User: The target is MraZ, a transcriptional regulator from Algimonas, possibly just one domain of it.

Target sequence: MFLSTSTNTIDAKGRTSVPSAFRDTVGDDAAIFVWPSMRGEFLEGGGKALMESIQCEIFDRVSDGSLSPEQAEAQQVMLLGEARRLGYDKTGRFVLPEAFRDHAALTDAATFVGLGNRFQIWNPAAHENRKAEMRERVKNTPLVMGIVRPS

Starting minibinder: SQDARWEMLFKLLKDRIEFYLEYPAKDDDDESRLQYRRVMRQLKVVYQHASTDAQKEAVRSLRRDFLAN

Predicted starting complex, target first:
Amino acid sequence: MFLSTSTNTIDAKGRTSVPSAFRDTVGDDAAIFVWPSMRGEFLEGGGKALMESIQCEIFDRVSDGSLSPEQAEAQQVMLLGEARRLGYDKTGRFVLPEAFRDHAALTDAATFVGLGNRFQIWNPAAHENRKAEMRERVKNTPLVMGIVRPS
Amino acid sequence: SQDARWEMLFKLLKDRIEFYLEYPAKDDDDESRLQYRRVMRQLKVVYQHASTDAQKEAVRSLRRDFLAN
């Protein structure tokens, strides 16, 4: 699972680091898959298993007719087509493409947010604002404490 | 249409196979075996949706490419 939040610097060449906890989750593949989110100015990402799960879901829904070929093509183009496989070295270092840095308004640092089977990459200030919004939502909602799990 | 559905299924599978041939699994483990089974299942489904000899041959050719690594 991708867990925890951490912020790493981005150097002048666009290099940053995959958090060590995320590298443990990725394992021997030593690569992450990243794409610009359609839901906002942040990047979405995960390991190879996430990409396979997404491909399998699209395929199965086209096969059973619950997703039209046109809907599937749109998701393939905007998600799979925009995704990049980014290999990293022994210390987790990789180059984050300029188009991705532009999409997420990244300059000198990136915040990596673990979300279980996936993660996000945020501008640090933008993430602080989002976190404040999420904190307010939680105050008005009973917290999940591991007592009940979804089916 | 049937042809549009087949074309999308074939494209999704072809793109998956091309990706994994470019970045093959380094070890023969449970993940690699699961990937193989999933690809073989998807090949069967695409073949079953094929309505022309050309579509069937395209699937057989893709299968050969996958199995040859």

Where is the site?

Expert: It is mostly helical. Target I58, F59, V62, P69 and A72 form a hydrophobic patch, while F33, K48, M51, E52, Q55 and R85 offer a more mixed surface. The binder meets them with two helices. All structures and binding outcomes here are computed, not measured.

User: The first round swaps binder D15->S and R38->Q. D15, in helix 1, hydrogen-bonds to target Q76; R38, in helix 2, grazes target E52 and C56. Does the variant retain, exceed or fall short of the starting design's binding?

Expert: It is predicted to exceed it and becomes the working design. Q38 settles against target C56, and S15 only brushes Q76. Binder K11 gains a salt bridge to target E73, while binder R16 loses one to E52. The shorter glutamine may fit better, but neither swap is tested alone.

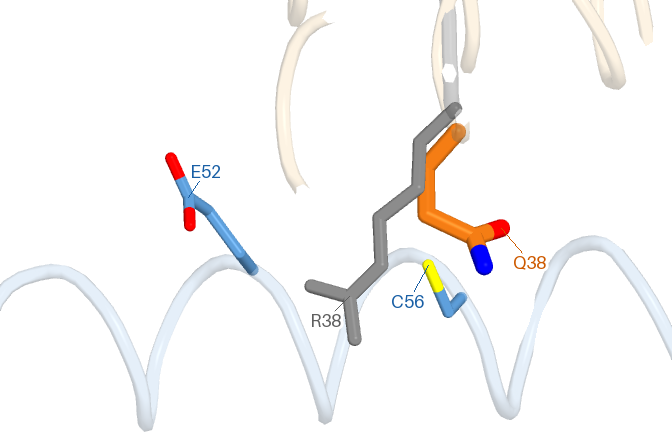
R38->Q beside target E52 and C56, with the old side chain gray, the new one orange and target residues blue. Throughout, dashed lines are the polar contacts of just the one model drawn; only those that persist from model to model count as bonds in the text.

User: Next come L12->A, Q35->A and Q42->E. L12, in helix 1, touches target I58, F59 and Q76, with a backbone hydrogen bond to Q55. In helix 2, Q35 hydrogen-bonds to E52, and Q42 bonds to Q55 and lies against F59. What happens to engagement?

Expert: It is predicted to be much weaker. Both alanines hardly reach the target, and E42 keeps F59 but loses Q55. Stripping hydrophobic cover and hydrogen bonds together probably explains the drop.

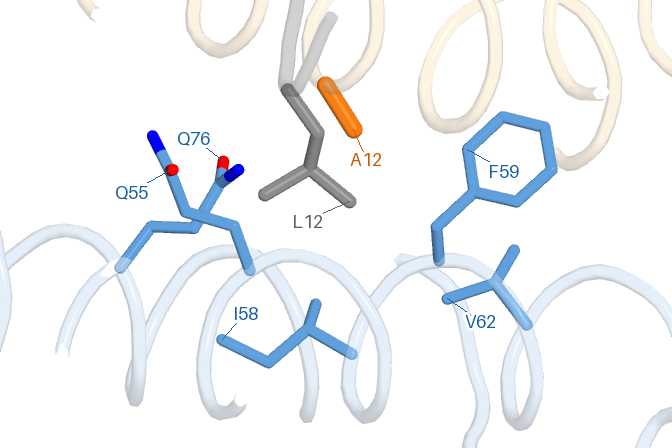
L12->A among target Q55, I58, F59, V62 and Q76.

User: Y23, in helix 1, leans on target R85, and Q38 on C56. How does Y23->E with Q38->K stack up against the working design?

Expert: Behind it, in the prediction. E23 forms a salt bridge with target K48 but leaves R85, as does binder F19, and K38 only skims C56. The new charge pair apparently cannot repay those losses.

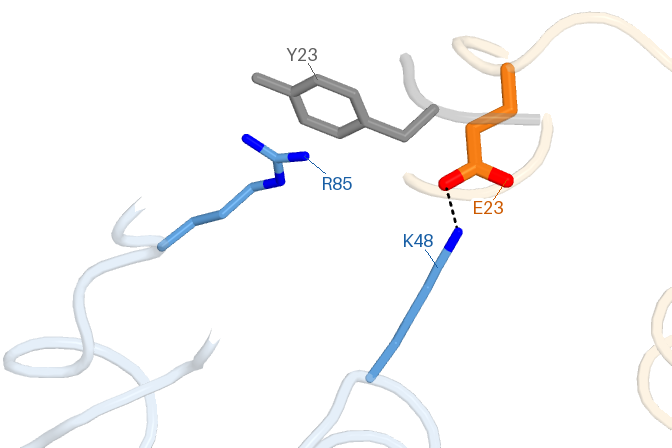
Y23->E near target K48 and R85.

User: K11, in helix 1, pairs with target E73 and touches Q76; R41, in helix 2, pairs with D60. Are K11->S and R41->S favourable for binding?

Expert: They are predicted to be neutral, so the working design stays. S11 hydrogen-bonds to target Q76, and S41 has no lasting partner. Both salt bridges seem dispensable, perhaps because water competes for those charges.

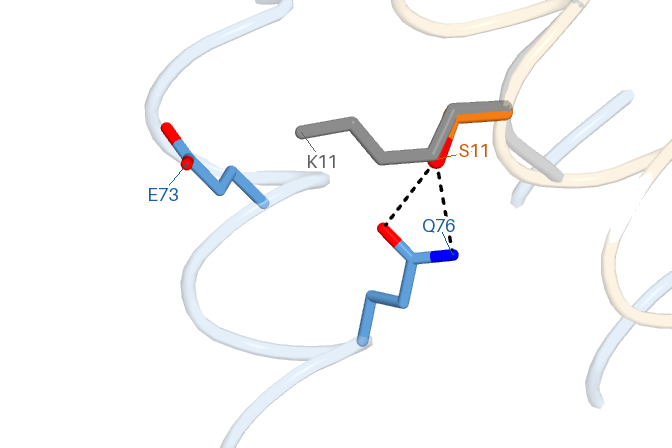
K11->S beside target E73 and Q76.

User: Now Y23->E, P24->F and Q35->S. Y23 rests on target R85, P24 in helix 1 makes no consistent contact, and Q35 touches and hydrogen-bonds to E52. Does binding hold, rise or fall?

Expert: Predicted binding rises, and all three swaps enter the working design. F24 lies against target K48 and E52. E23 forms a salt bridge with R85, touches F33 and K48, and makes a backbone hydrogen bond to K48. S35 keeps the E52 bond, binder R16 regains its E52 salt bridge, and binder F19 adds M51 and Q55.

Since Y23->E also appears in a weaker variant, its value seems to depend on context. The ring plausibly covers the hydrocarbon parts of K48 and E52, and removing proline may help position E23.

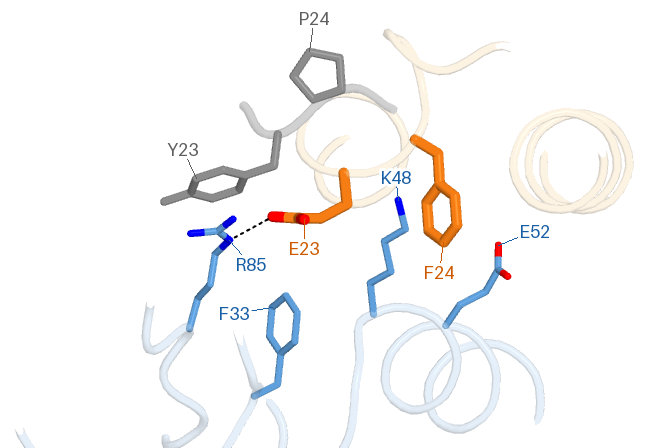
Y23->E and P24->F with target F33, K48, E52 and R85.

User: In helix 1, R5 touches target V62, L13 grazes F59, and F19 nestles among F33, K48, M51 and Q55. What do R5->M, L13->M and F19->W do to engagement?

Expert: They probably weaken it, by prediction. W19 keeps the same partners, and both methionines make only glancing contact. Binder R16 loses touch with target Q55, and binder Q38 with C56. The larger ring may nudge its neighbours, though the cause is not isolated.

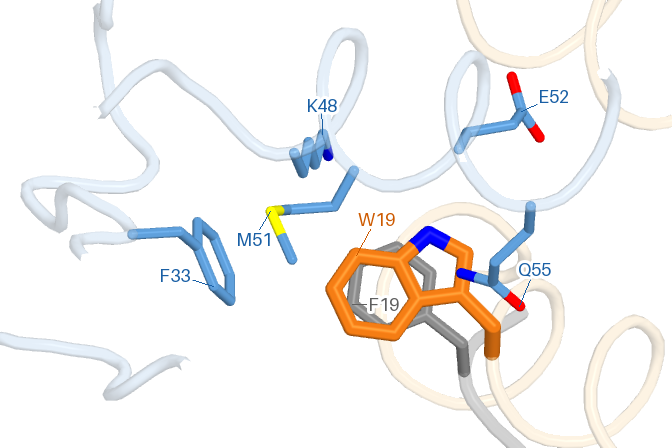
F19->W among target F33, K48, M51, E52 and Q55.

User: M8, in helix 1, sits among target V62, P69, A72 and E73. S15 brushes Q55 and Q76. D27, in the binder's loop, pairs with target K48 but lies near negative D29. How do M8->K, S15->G and D27->Y compare?

Expert: Roughly level in predicted binding, so they are not kept. K8 preserves the hydrophobic contacts, presumably through its long stem, while pairing with target E73 and hydrogen-bonding to Q76. G15 offers little, and Y27 trades the K48 salt bridge for a hydrogen bond to D29.

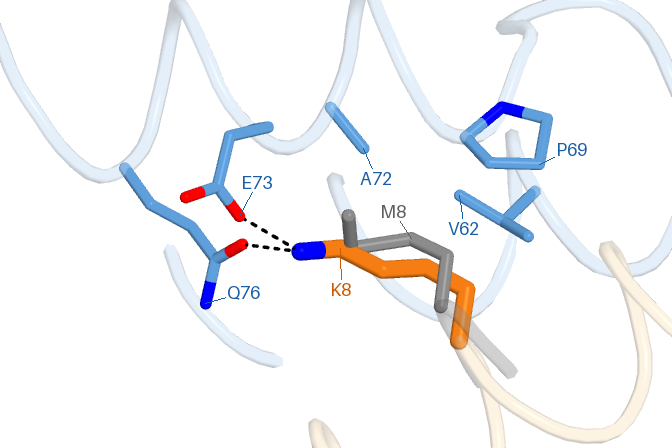
M8->K among target V62, P69, A72, E73 and Q76.

User: Is M8->K favourable alongside K11->E? M8 occupies that same patch, and K11 now only skims target E73 and Q76.

Expert: The prediction is neutral, and the working design stands. K8 again reaches target E73 and Q76, while E11 puts a negative charge near E73. The effects may cancel, or both may be small.

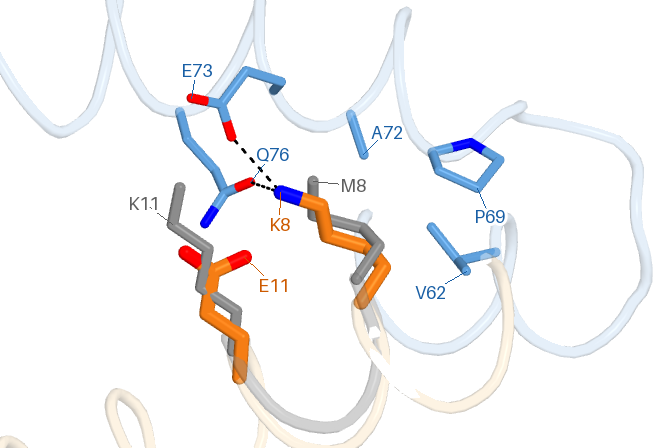
M8->K and K11->E with target V62, P69, A72, E73 and Q76.

User: Consider L12->I, L13->F and R16->S in helix 1. L12 contacts target I58 and F59, L13 grazes F59, and R16 touches Q55 and pairs with E52. Is binding retained, exceeded or reduced?

Expert: Retained, as modelled, with nothing carried forward. I12 still covers target I58 and F59 and adds Q55, F13 stays marginal, and S16 gives up the salt bridge. A similarly sized hydrophobe seems sufficient at binder position 12, and the arginine looks optional.

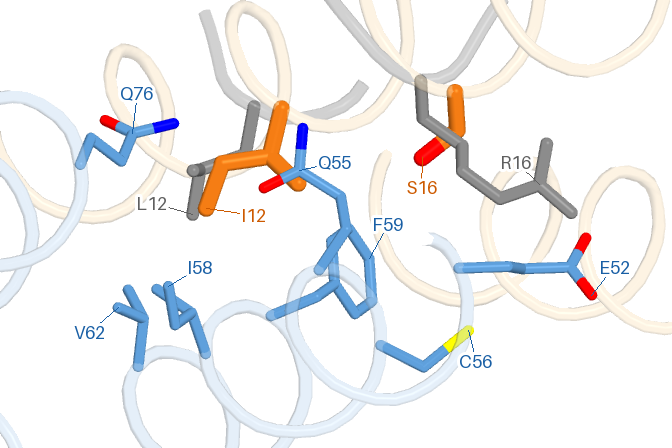
L12->I and R16->S with target E52, Q55, C56, I58, F59, V62 and Q76.

User: What about engagement with M8->F, K11->T and F24->L? M8 lies in the patch around target V62, K11 brushes E73 and Q76, and F24 covers K48 and E52.

Expert: It is expected to be far weaker. F8 reaches target I58 and Q76, but T11 and L24 hold no contact. Binder L12 loses I58, and binder R16 draws away from E52 and Q55. The ring at 8 may crowd L12, while leucine apparently cannot replace the ring at 24.

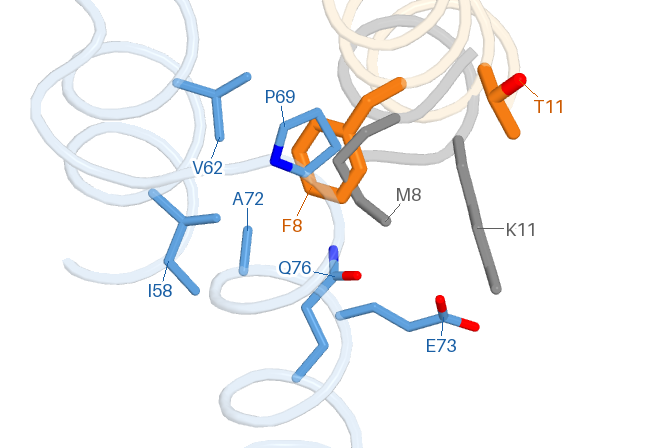
M8->F and K11->T with target I58, V62, P69, A72, E73 and Q76.

User: L13 grazes target F59, R16 engages E52 and Q55, and V45, in helix 2, rests on F59. Where do L13->A, R16->N and V45->I place the binder?

Expert: About level with the working design in the prediction, so it stays. A13 remains peripheral, N16 touches target Q55, and I45 keeps F59. Binder L12 and Q42 gain hydrogen bonds to Q55. Again, R16's salt bridge appears expendable.

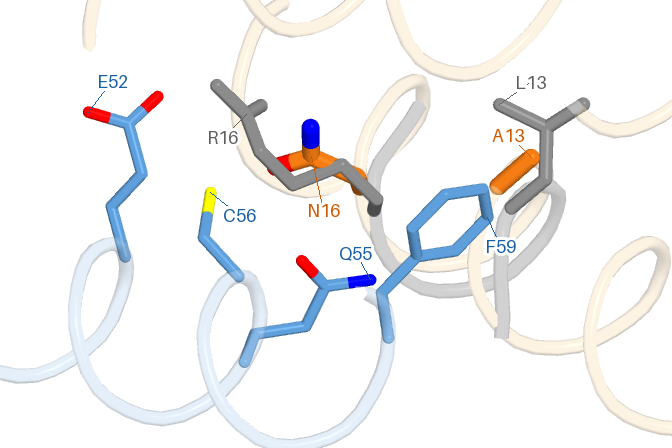
R16->N and L13->A near target E52, Q55, C56 and F59.

User: Are K11->Y, S35->H and Q42->F favourable? K11 skims target E73 and Q76, S35 hydrogen-bonds to E52, and Q42 lies against F59.

Expert: No, they are predicted to be strongly unfavourable. The binder cannot be placed reliably, so its new contacts are unknown. The added rings might obstruct the fit, but that is conjecture.

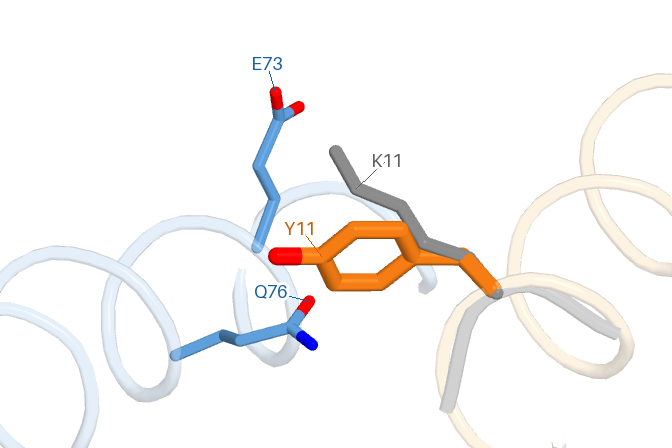
K11->Y near target E73 and Q76, with the variant laid onto the earlier design's pose.

User: Take M8->F with F24->H. M8 contacts target V62, P69, A72 and E73, and F24 contacts K48 and E52. Does this match, beat or trail the working design?

Expert: It trails far behind in predicted binding. F8 adds target I58 and Q76, binder L12 again loses I58, and H24 finds no stable partner. This echoes the earlier M8->F round without a swap at 11, though the effects at 8 and 24 remain entangled.

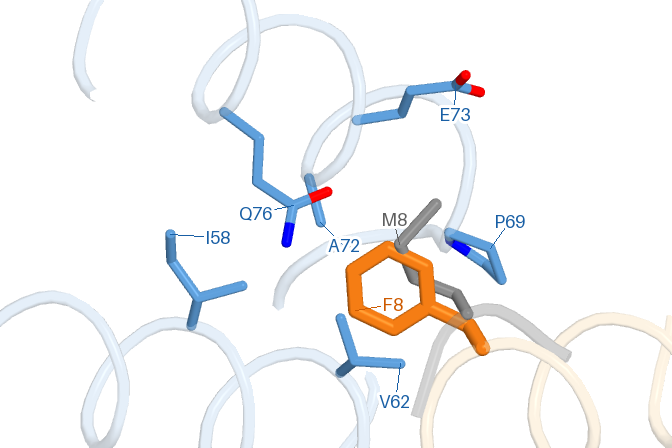
M8->F among target I58, V62, P69, A72, E73 and Q76.

User: A4, early in helix 1, touches target P69, and F24 rests on K48 and E52. What follows from A4->V and F24->R?

Expert: Weaker predicted engagement. V4 keeps P69, but R24 makes no lasting contact. Binder R16 loses its salt bridge to target E52, and binder F19 loses M51. Leucine, histidine and arginine all lose contact at 24, which suggests that phenylalanine's flat, nonpolar face matters there.

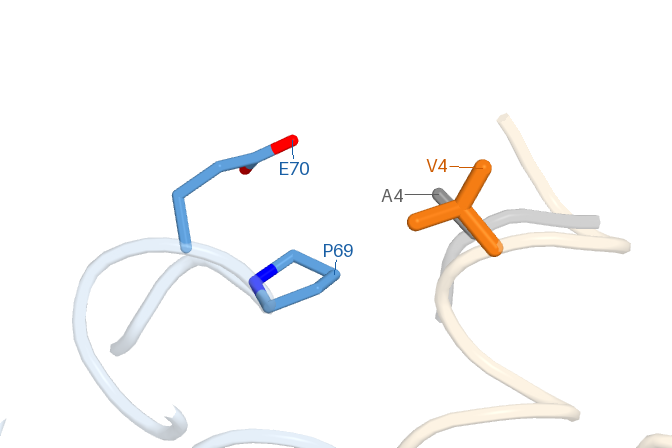
A4->V beside target P69 and E70.

User: F19 sits among target F33, K48, M51 and Q55, S35 bonds to E52, and Q42 touches F59. How does the variant with F19->Q, S35->D and Q42->K fare?

Expert: It is modelled as far behind. Q19 merely brushes target Q55, D35 loses E52, and K42 keeps F59. Likely causes are the missing hydrophobic ring and an acid replacing a hydrogen-bond donor beside acidic E52.

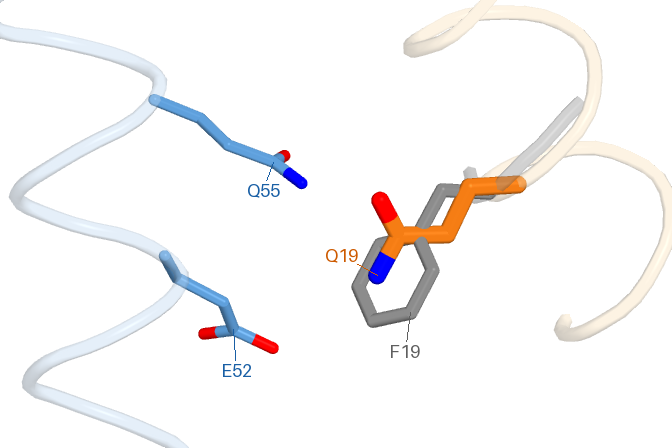
F19->Q near target E52 and Q55, with the old binder laid onto the new pose.

User: E23 engages target F33, K48 and R85, and S35 bonds to E52. Are E23->P and S35->A favourable?

Expert: No, the prediction is strongly unfavourable. P23 loses its partners, A35 only grazes target E52, and binder F19 slips off K48 and M51. Proline removes the charge and may distort the helix, while alanine lacks serine's hydroxyl.

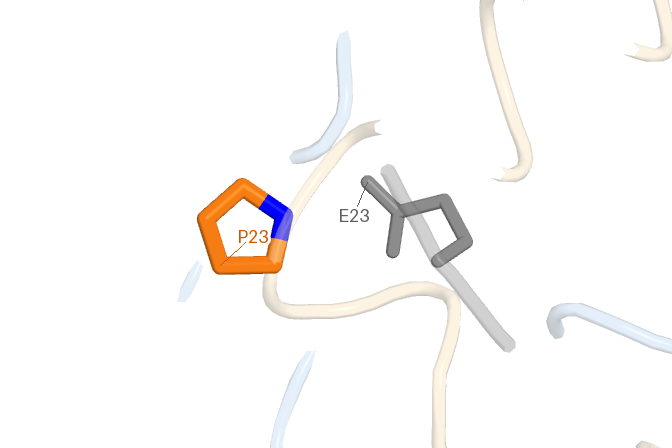
E23->P with the old binder laid onto the new pose, and no target residue close enough to draw.

User: Which design is best overall?

Expert: The working design from round five, carrying D15->S, Y23->E, P24->F, Q35->S and R38->Q. Its interface is confidently modelled, and its predicted binding is far better than the start's.

Final sequence: SQDARWEMLFKLLKSRIEFYLEEFAKDDDDESRLSYRQVMRQLKVVYQHASTDAQKEAVRSLRRDFLAN

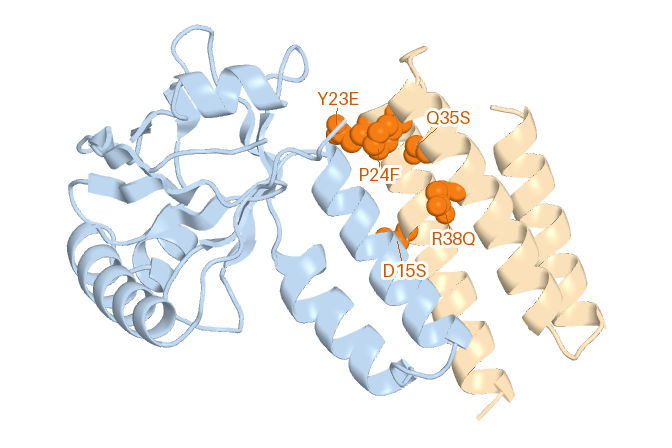
The whole final complex, with the target pale blue, the binder pale orange and side chains that differ from the start as orange spheres.

User: What does this target want from a binder?

Expert: The predictions favour hydrophobic cover around target I58, F59 and V62, supplied by binder L9, V45, V46, leucine or isoleucine at 12, and a long, flexible side chain at 8. Around target F33, K48, M51 and E52, they favour phenylalanines at 19 and 24, with E23 reaching R85. From helix 2, they favour a small hydrogen-bond donor at 35 facing E52, and glutamines at 38 and 42 against C56 and F59. The salt bridges from binder positions 11, 16 and 41 seem optional.

Because swaps come in groups, the cautions are inferences. The predictions argue against a ring at 8, alanine at 12, replacing F19 or F24, proline at 23, losing the hydrogen bond at 35, and a charge or ring at 42.